The starting design was a 65-residue minibinder with two helices, modelled against pterocarpan synthase 1 from soybean (Glycine max). All structures and binding effects here came from computation, not measurement.

Target sequence: TYYSSLTPTLLGFREEQFTHLHFFFHDVVTGPKPSMVFIAEPNGKAKDALPFGTVVAMDDPLTVGPEQDSKLVGKAQGIYTSISQEEMGLMMVMTMAFTDGDFNGSTISVLGRNMIMSEPVREMAIVGGTGAFRFARGYAQARFYSVDFTKGDAIVEYDVFVNHY

Starting design: SDELKKLEKEAEKLWQELQELERELARSGGEGRAALEEALRPIRRALFAMYFAIIKILQREQENQ

Co-folded model of the target and the binder:
């Protein structure tokens, strides 16, 4: 047979834990080391048309404070894509990989609609994770800390609420 | 470029207007809310489109230098 039953004890589960993570996500558009790149865009669109079909790949630093030279705690890696012909939103498909503290080497997986111009706080699902976050579930809440239209950079404050074992 | 600077300035203006209207929306109810939602729709659409246009132009200009 290709399957067998397991118990939480055999998987090394401890009592359920609830963790609050707080950090700043930096989408860096210009400068010597941009953190994102356009990989698809719609043809022939006017500048005032919705960017439906745009796909961006990202490797965005996550830091303790909003300053770009603040302590690095991880990276958000994945894509965001404009997914609506009528609404102003993105689909975020990303892993947040931590490189600091008790969760160094662990990841959470985030999937969700991010209505960046319509909602001041955007909530996205935690659909899983690795390492300390194996079997994790929860939600992330994102809000703009700042948007710099001259450099194109955005800083997004995240509060992540995750249960894990 | 002059056109990029104009777009950046317009986007900042719309961003500030959006923030102000979002605060008004947060404390509104009933009939006043519907009017605010209608006013917000074109602002949100324009700003979303302008932001993506700006970041694309910024990256293209940087790559061409």
């Amino acid at each position: 047979t290709y399957y067998s039953s397991l118990t939480p004890t055999l998987l090394g589960f401890r009592e359920e834990q609830f963790t609050h993570l707080h950090f700043f996500f930096h989408d860096v558009v210009t400068g010597p080391k941009p953190s994102m790149v356009f990989i698809a865009e719609p043809n022939g669109k006017a500048k005032d048309a919705l960017p439906f079909g745009t796909v961006v790949a990202m490797d965005d630093p996550l830091t303790v404070g909003p300053e770009q030279d603040s302590k690095l705690v991880g990276k958000a890696q994945g894509i965001y894509t404009s997914i609506s012909q009528e609404e102003m939103g993105l689909m975020m498909v990303m892993t947040m990989a931590f490189t600091d503290g008790d969760f160094n080497g662990s990841t959470i997986s985030v999937l969700g609609r991010n209505m960046i111009m319509s909602e001041p706080v955007r909530e996205m699902a935690i659909v899983g994770g690795t390492g300390a976050f194996r079997f994790a579930r929860g939600y992330a809440q994102a809000r703009f800390y700042s948007v710099d239209f001259t450099k194109g950079d955005a800083i997004v404050e995240y509060d992540v609420f995750v249960n894990h074992y | 470029s002059d056109e990029l600077k104009k777009l950046e300035k317009e986007a900042e203006k719309l961003w500030q207007e959006l923030q102000e209207l979002e605060r008004e929306l947060a404390r509104s109810g009933g009939e006043g809310r519907a009017a605010l939602e209608e006013a917000l729709r074109p602002i949100r659409r324009a700003l979303f489109a302008m932001y993506f246009a700006i970041i694309k132009i910024l990256q293209r200009e940087q790559e061409n230098q």

Helix 2 made most of the contacts. Its L47, Y51 and I54 gathered around the target's loop residue F149, along with E8, A11, E12 and W15 from helix 1. Binder R44, F48 and F52 covered the target's I116 and M117, while I55, K56 and Q59 lay against its strand residue F38.

The first variant combined R to H at position 45 with K to R at position 56, and per the model it probably lowered affinity. Both sites were on helix 2. R45 had lacked a lasting partner, whereas H45 touched target M117. R56 kept the lysine's contact with target F38, reached target A49 and formed a salt bridge with E41. These added contacts did not explain the apparent loss, and the parent stayed.

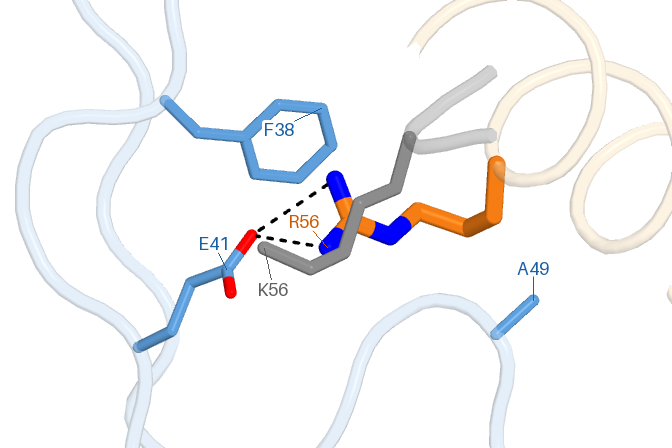
K to R at position 56, with the old side chain in gray, the new one in orange and target F38, E41 and A49 in blue. The close-ups each come from a single predicted structure, whose polar contacts are dashed; some don't hold up in repeat predictions, and the text doesn't count them.

Next to the parent, the variant with K to E at position 5 was predicted to bind about equally well. Neither side chain engaged the target steadily from this spot early in helix 1, which likely made the charge reversal unimportant. It was not kept.

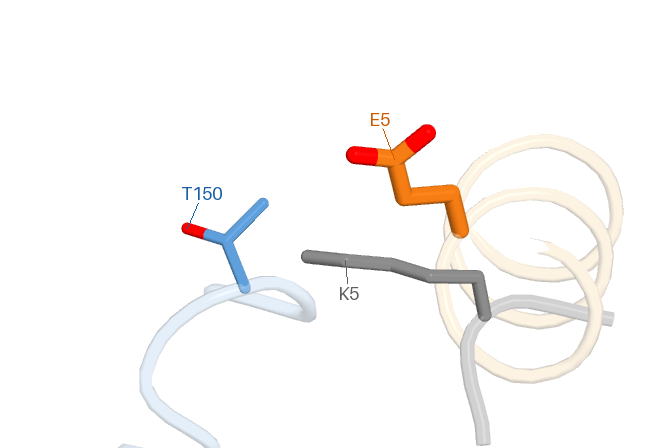
K to E at position 5, shown with target T150.

For A to P at position 49 together with K to R at position 56, the computed effect on binding was favorable. The binder's alanine had only grazed target A49, while the proline ring rested against target M88 and M117. R56 held on to target F38 and added a salt bridge to E41. Nonpolar packing and charge pairing could each have helped, but neither mutation was tried alone. This variant became the parent.

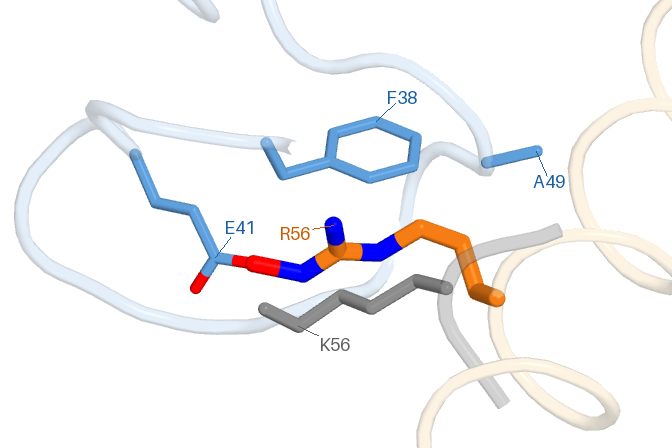
K to R at position 56, beside target F38, E41 and A49.

When we introduced Y to K at position 51 and Q to K at position 59, the prediction was probably looser binding. Y51 had lain against target V147, F149 and G152, hydrogen bonding to the G152 backbone. K51 reached target F144, V147 and F149 but lost that bond. K59 kept the glutamine's contacts and added a hydrogen bond to the backbone of target M36. Trading an aromatic ring for a charge among nonpolar residues seemed the likelier cost, though the pair could not establish that. The parent was retained.

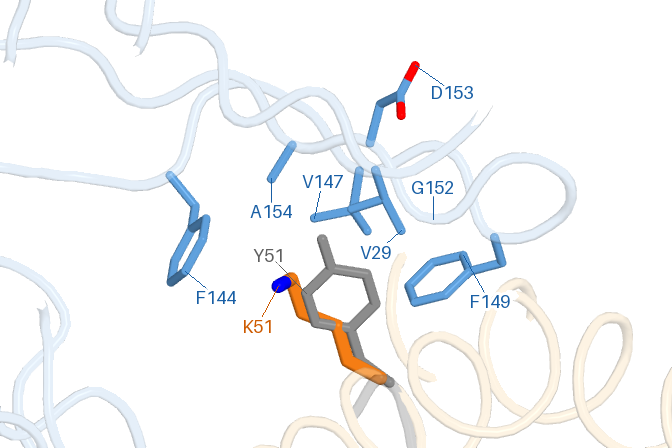
Y to K at position 51, among target residues including F144, V147, F149 and G152.

Against the target, the form with E to M at position 12 performed on a par with the parent in the model. Glutamate and methionine both leaned on target F149 from helix 1, so the more hydrophobic side chain found no new partner. Elsewhere, binder R44 lost its hydrogen bond to the target's I116 backbone, and binder F48 left target M117. The mutation was dropped.

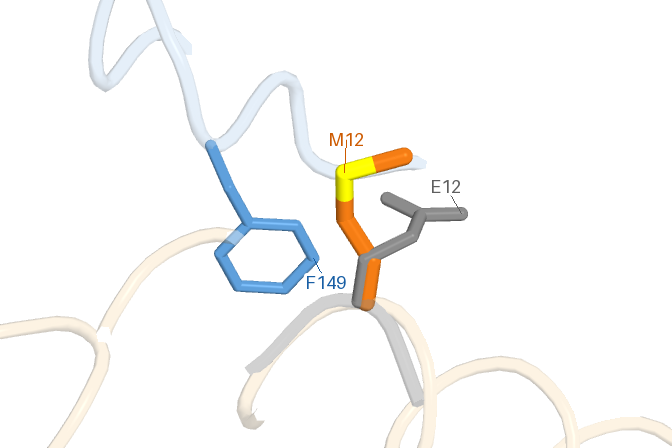
E to M at position 12, next to target F149.

The calculation placed E to I at position 22 below the parent. The glutamate in helix 1 had just brushed target P120, whereas isoleucine pressed against S118 and P120, and the binder shifted. Binder L18, A26 and R44 picked up target M117, P120 and E87, respectively. However, W15 came away from target Y145 and S146, and R44 lost its bond to the target's I116 backbone. The new loop contacts may have come at the expense of a better seat on the strand. The parent stood.

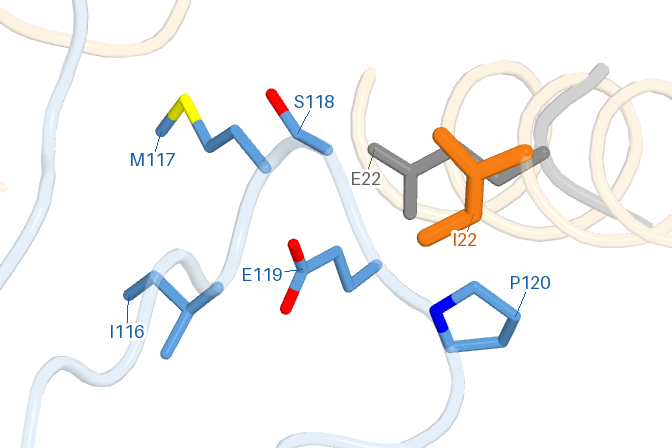
E to I at position 22, with the old binder laid onto the new pose near target M117, S118 and P120.

Per the model, E to Q at position 8 with M to I at position 50 boosted affinity. E8 had touched target F149 and T150. Q8 stayed on F149 and hydrogen bonded to its backbone, plausibly because an amide can donate a hydrogen bond where a carboxylate cannot. Position 50 in helix 2 had no stable target contact before or after, though an indirect contribution could not be excluded. Binder F48 lost contact with target M117. Both mutations were carried forward.

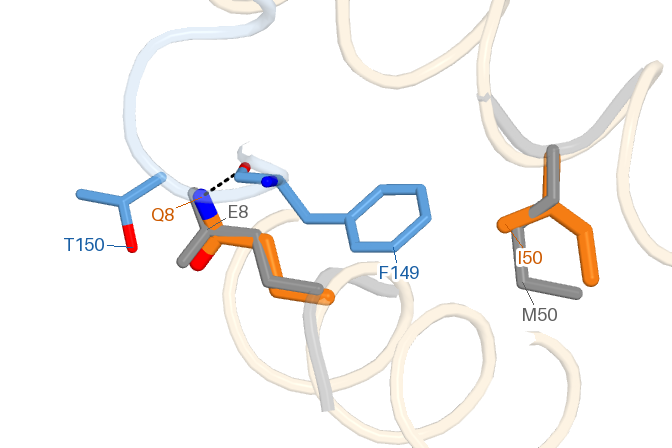
E to Q at position 8 and M to I at position 50, with target F149 and T150.

Compared with this parent, the variant with R to F at position 44 and F to M at position 48 was expected to bind about as well. F44 kept the arginine's contacts with target M117 and P120 and added F144, while M48 covered target I116 and F144 as phenylalanine had. Binder L40, R41 and R45 gained contacts with the loop around target M117, but Q59 lost its bond to the target's V29 backbone. The patch appeared to accept various large side chains. Neither mutation was adopted.

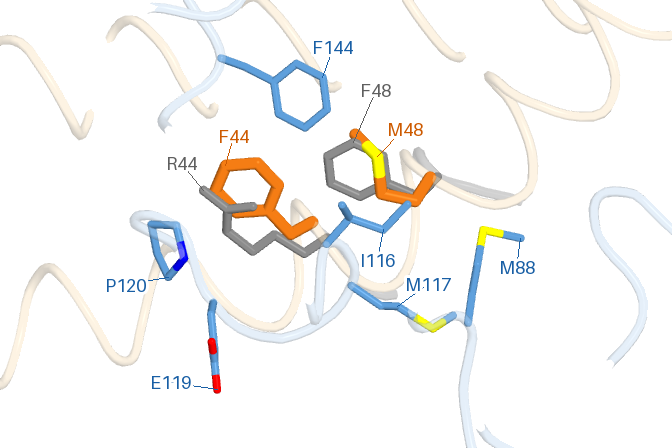
R to F at position 44 and F to M at position 48, near target I116, M117, P120 and F144.

The predicted effect of F to I at position 52 was unfavorable. From helix 2, the phenylalanine had spanned target A49, L50, M88 and I116. The smaller, branched isoleucine no longer reached I116, suggesting that this hydrophobic site needed the ring's length or flat face. Binder R45 also lost its salt bridge to target E87, although R56 gained a bond to the backbone of target A49. F52 stayed.

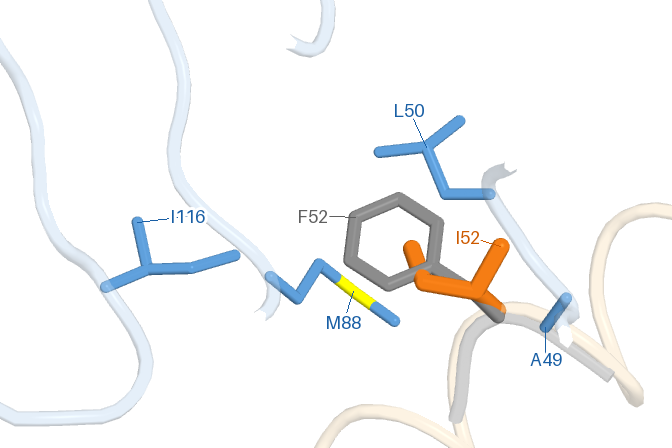
F to I at position 52, among target A49, L50, M88 and I116.

On introducing D to P at position 2 and E to R at position 38, we saw essentially steady binding in the model. Neither site, one in each helix, held a persistent target contact with either side chain, which fit the result. Target M117 gained binder F48 as a partner and lost R45. The parent was unchanged.

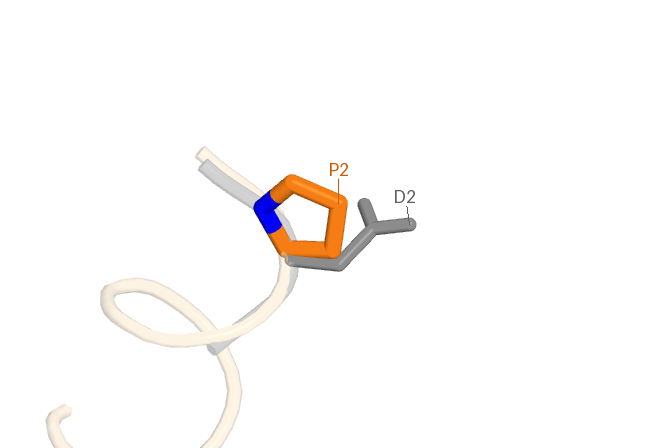
D to P at position 2, with no target residue close enough to be drawn.

The form with P to W at position 49 was predicted to perform much like the parent. Tryptophan gave up the proline's contacts with target M88 and M117, lying instead against D48 and hydrogen bonding to the L50 backbone. Among other changes, binder Q8 and R44 gained bonds to the target backbone, while R45 lost its salt bridge to target E87. Gains and losses may have cancelled, and proline was kept.

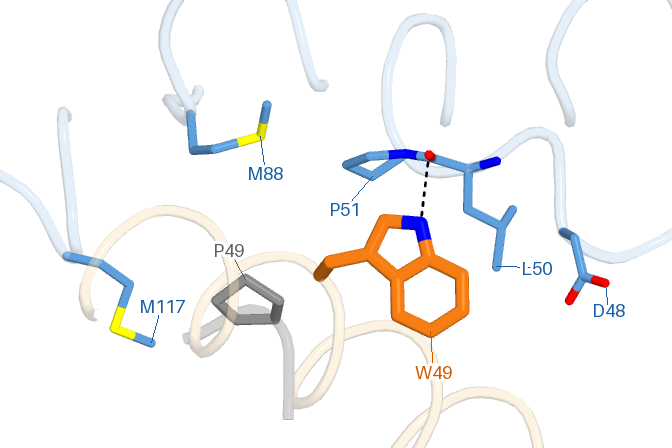
P to W at position 49, near target D48, L50, M88 and M117.

Modelling put A to Y at position 53 with L to D at position 58 far below the parent. In helix 2, A53 had sat against target D48, close enough for a hydrogen bond between backbones, and L58 had rested on target T30 and K151. The variant could not be placed reliably on the target, so its contacts were unknown. Tyrosine might have crowded a tight spot, or aspartate might have removed nonpolar packing and weakened the helix. Both were discarded.

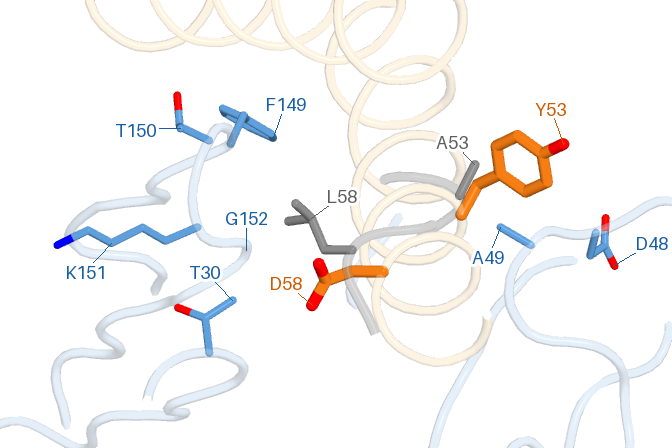
L to D at position 58 and A to Y at position 53, with target residues including T30, D48 and K151.

According to the model, R to I at position 56 left affinity about the same. Arginine had contacted target F38, K47 and D48 and paired with E41, whereas isoleucine kept only F38. Contacts elsewhere moved both ways, with binder I55 gaining target G152 and L58 losing target T30. The salt bridge thus looked replaceable in this setting. R56 remained in the parent.

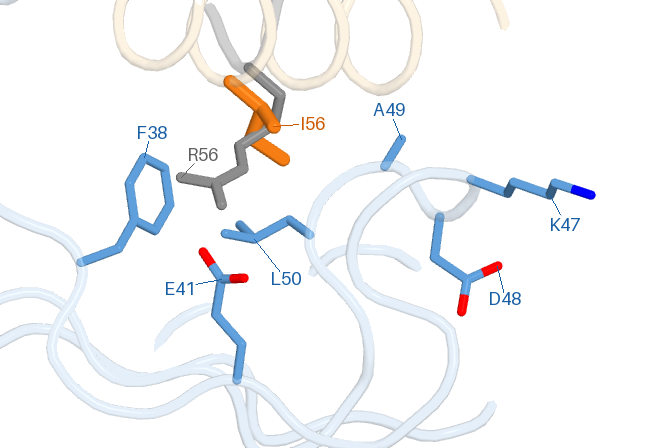
R to I at position 56, near target F38, E41, K47 and D48.

Beside the parent, the variant with A to E at position 34 and I to M at position 57 was computed to bind similarly. Position 34 made no lasting target contact either way, and methionine lost the isoleucine's glancing touch on target D48. Both helix 2 sites seemed peripheral, despite some reshuffling around target M117 and the loss of binder I54's contact with target F149. The pair was set aside.

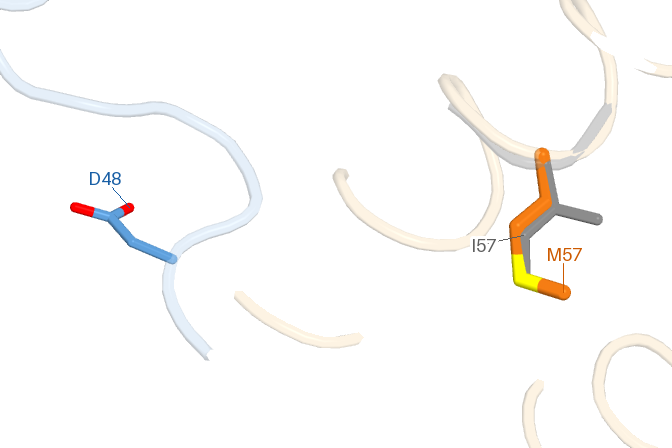
I to M at position 57, shown with target D48.

For Q to K at position 59 alone, the predicted effect was slightly favorable. Like glutamine, lysine lay against target V29 and F38 and bonded to the V29 backbone, but it also bonded to the backbone of M36. Its longer reach may have suited the carbonyls there. The mutation was kept. Although the parent had changed in between, this result also pointed to lysine at position 51 as the likely liability in the earlier pairing.

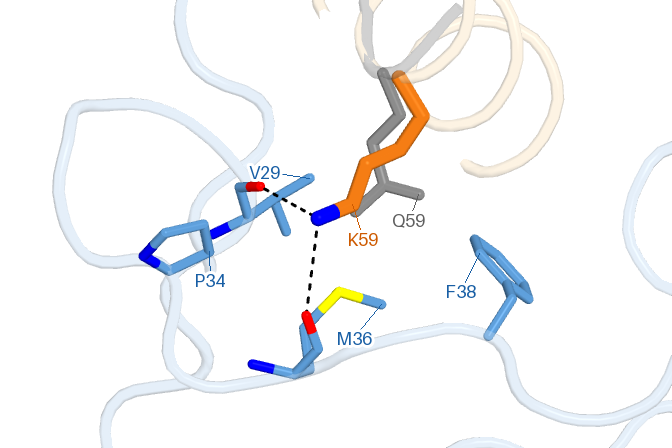
Q to K at position 59, with target V29, P34, M36 and F38.

That variant was the best overall, with a confidently modelled interface and far better predicted binding than the start. It carried E to Q at position 8, A to P at position 49, M to I at position 50, K to R at position 56 and Q to K at position 59.

Final design: SDELKKLQKEAEKLWQELQELERELARSGGEGRAALEEALRPIRRALFPIYFAIIRILKREQENQ

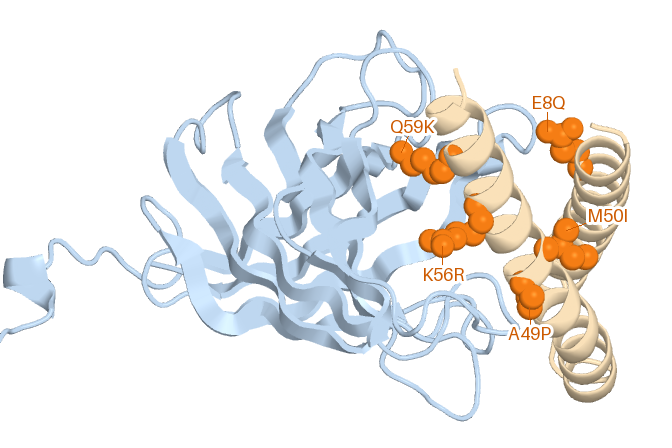
The whole final complex, with the target in pale blue, the binder in pale orange and side chains that differ from the start as orange spheres.

Taken together, the predictions favored an aromatic and aliphatic core edged by hydrogen bonds to the target backbone. Binder W15 and Y51 covered target V147 and F149, supported at F149 by the untested A11, L47 and I54, while a ring at position 52 bridged target L50, M88 and I116. At the edges, the favored designs had hydrogen bond donors, Q8 for target F149 and K59 for target V29 and M36. Positions 44 and 48 accepted other large side chains, 49 took proline or tryptophan, and 56 took arginine or isoleucine against target F38. Mutations confined to peripheral sites offered little. The changes to avoid were a smaller branched residue at 52, isoleucine at 22 with its shifted pose, probably lysine at 51, and above all the combination of tyrosine at 53 with aspartate at 58.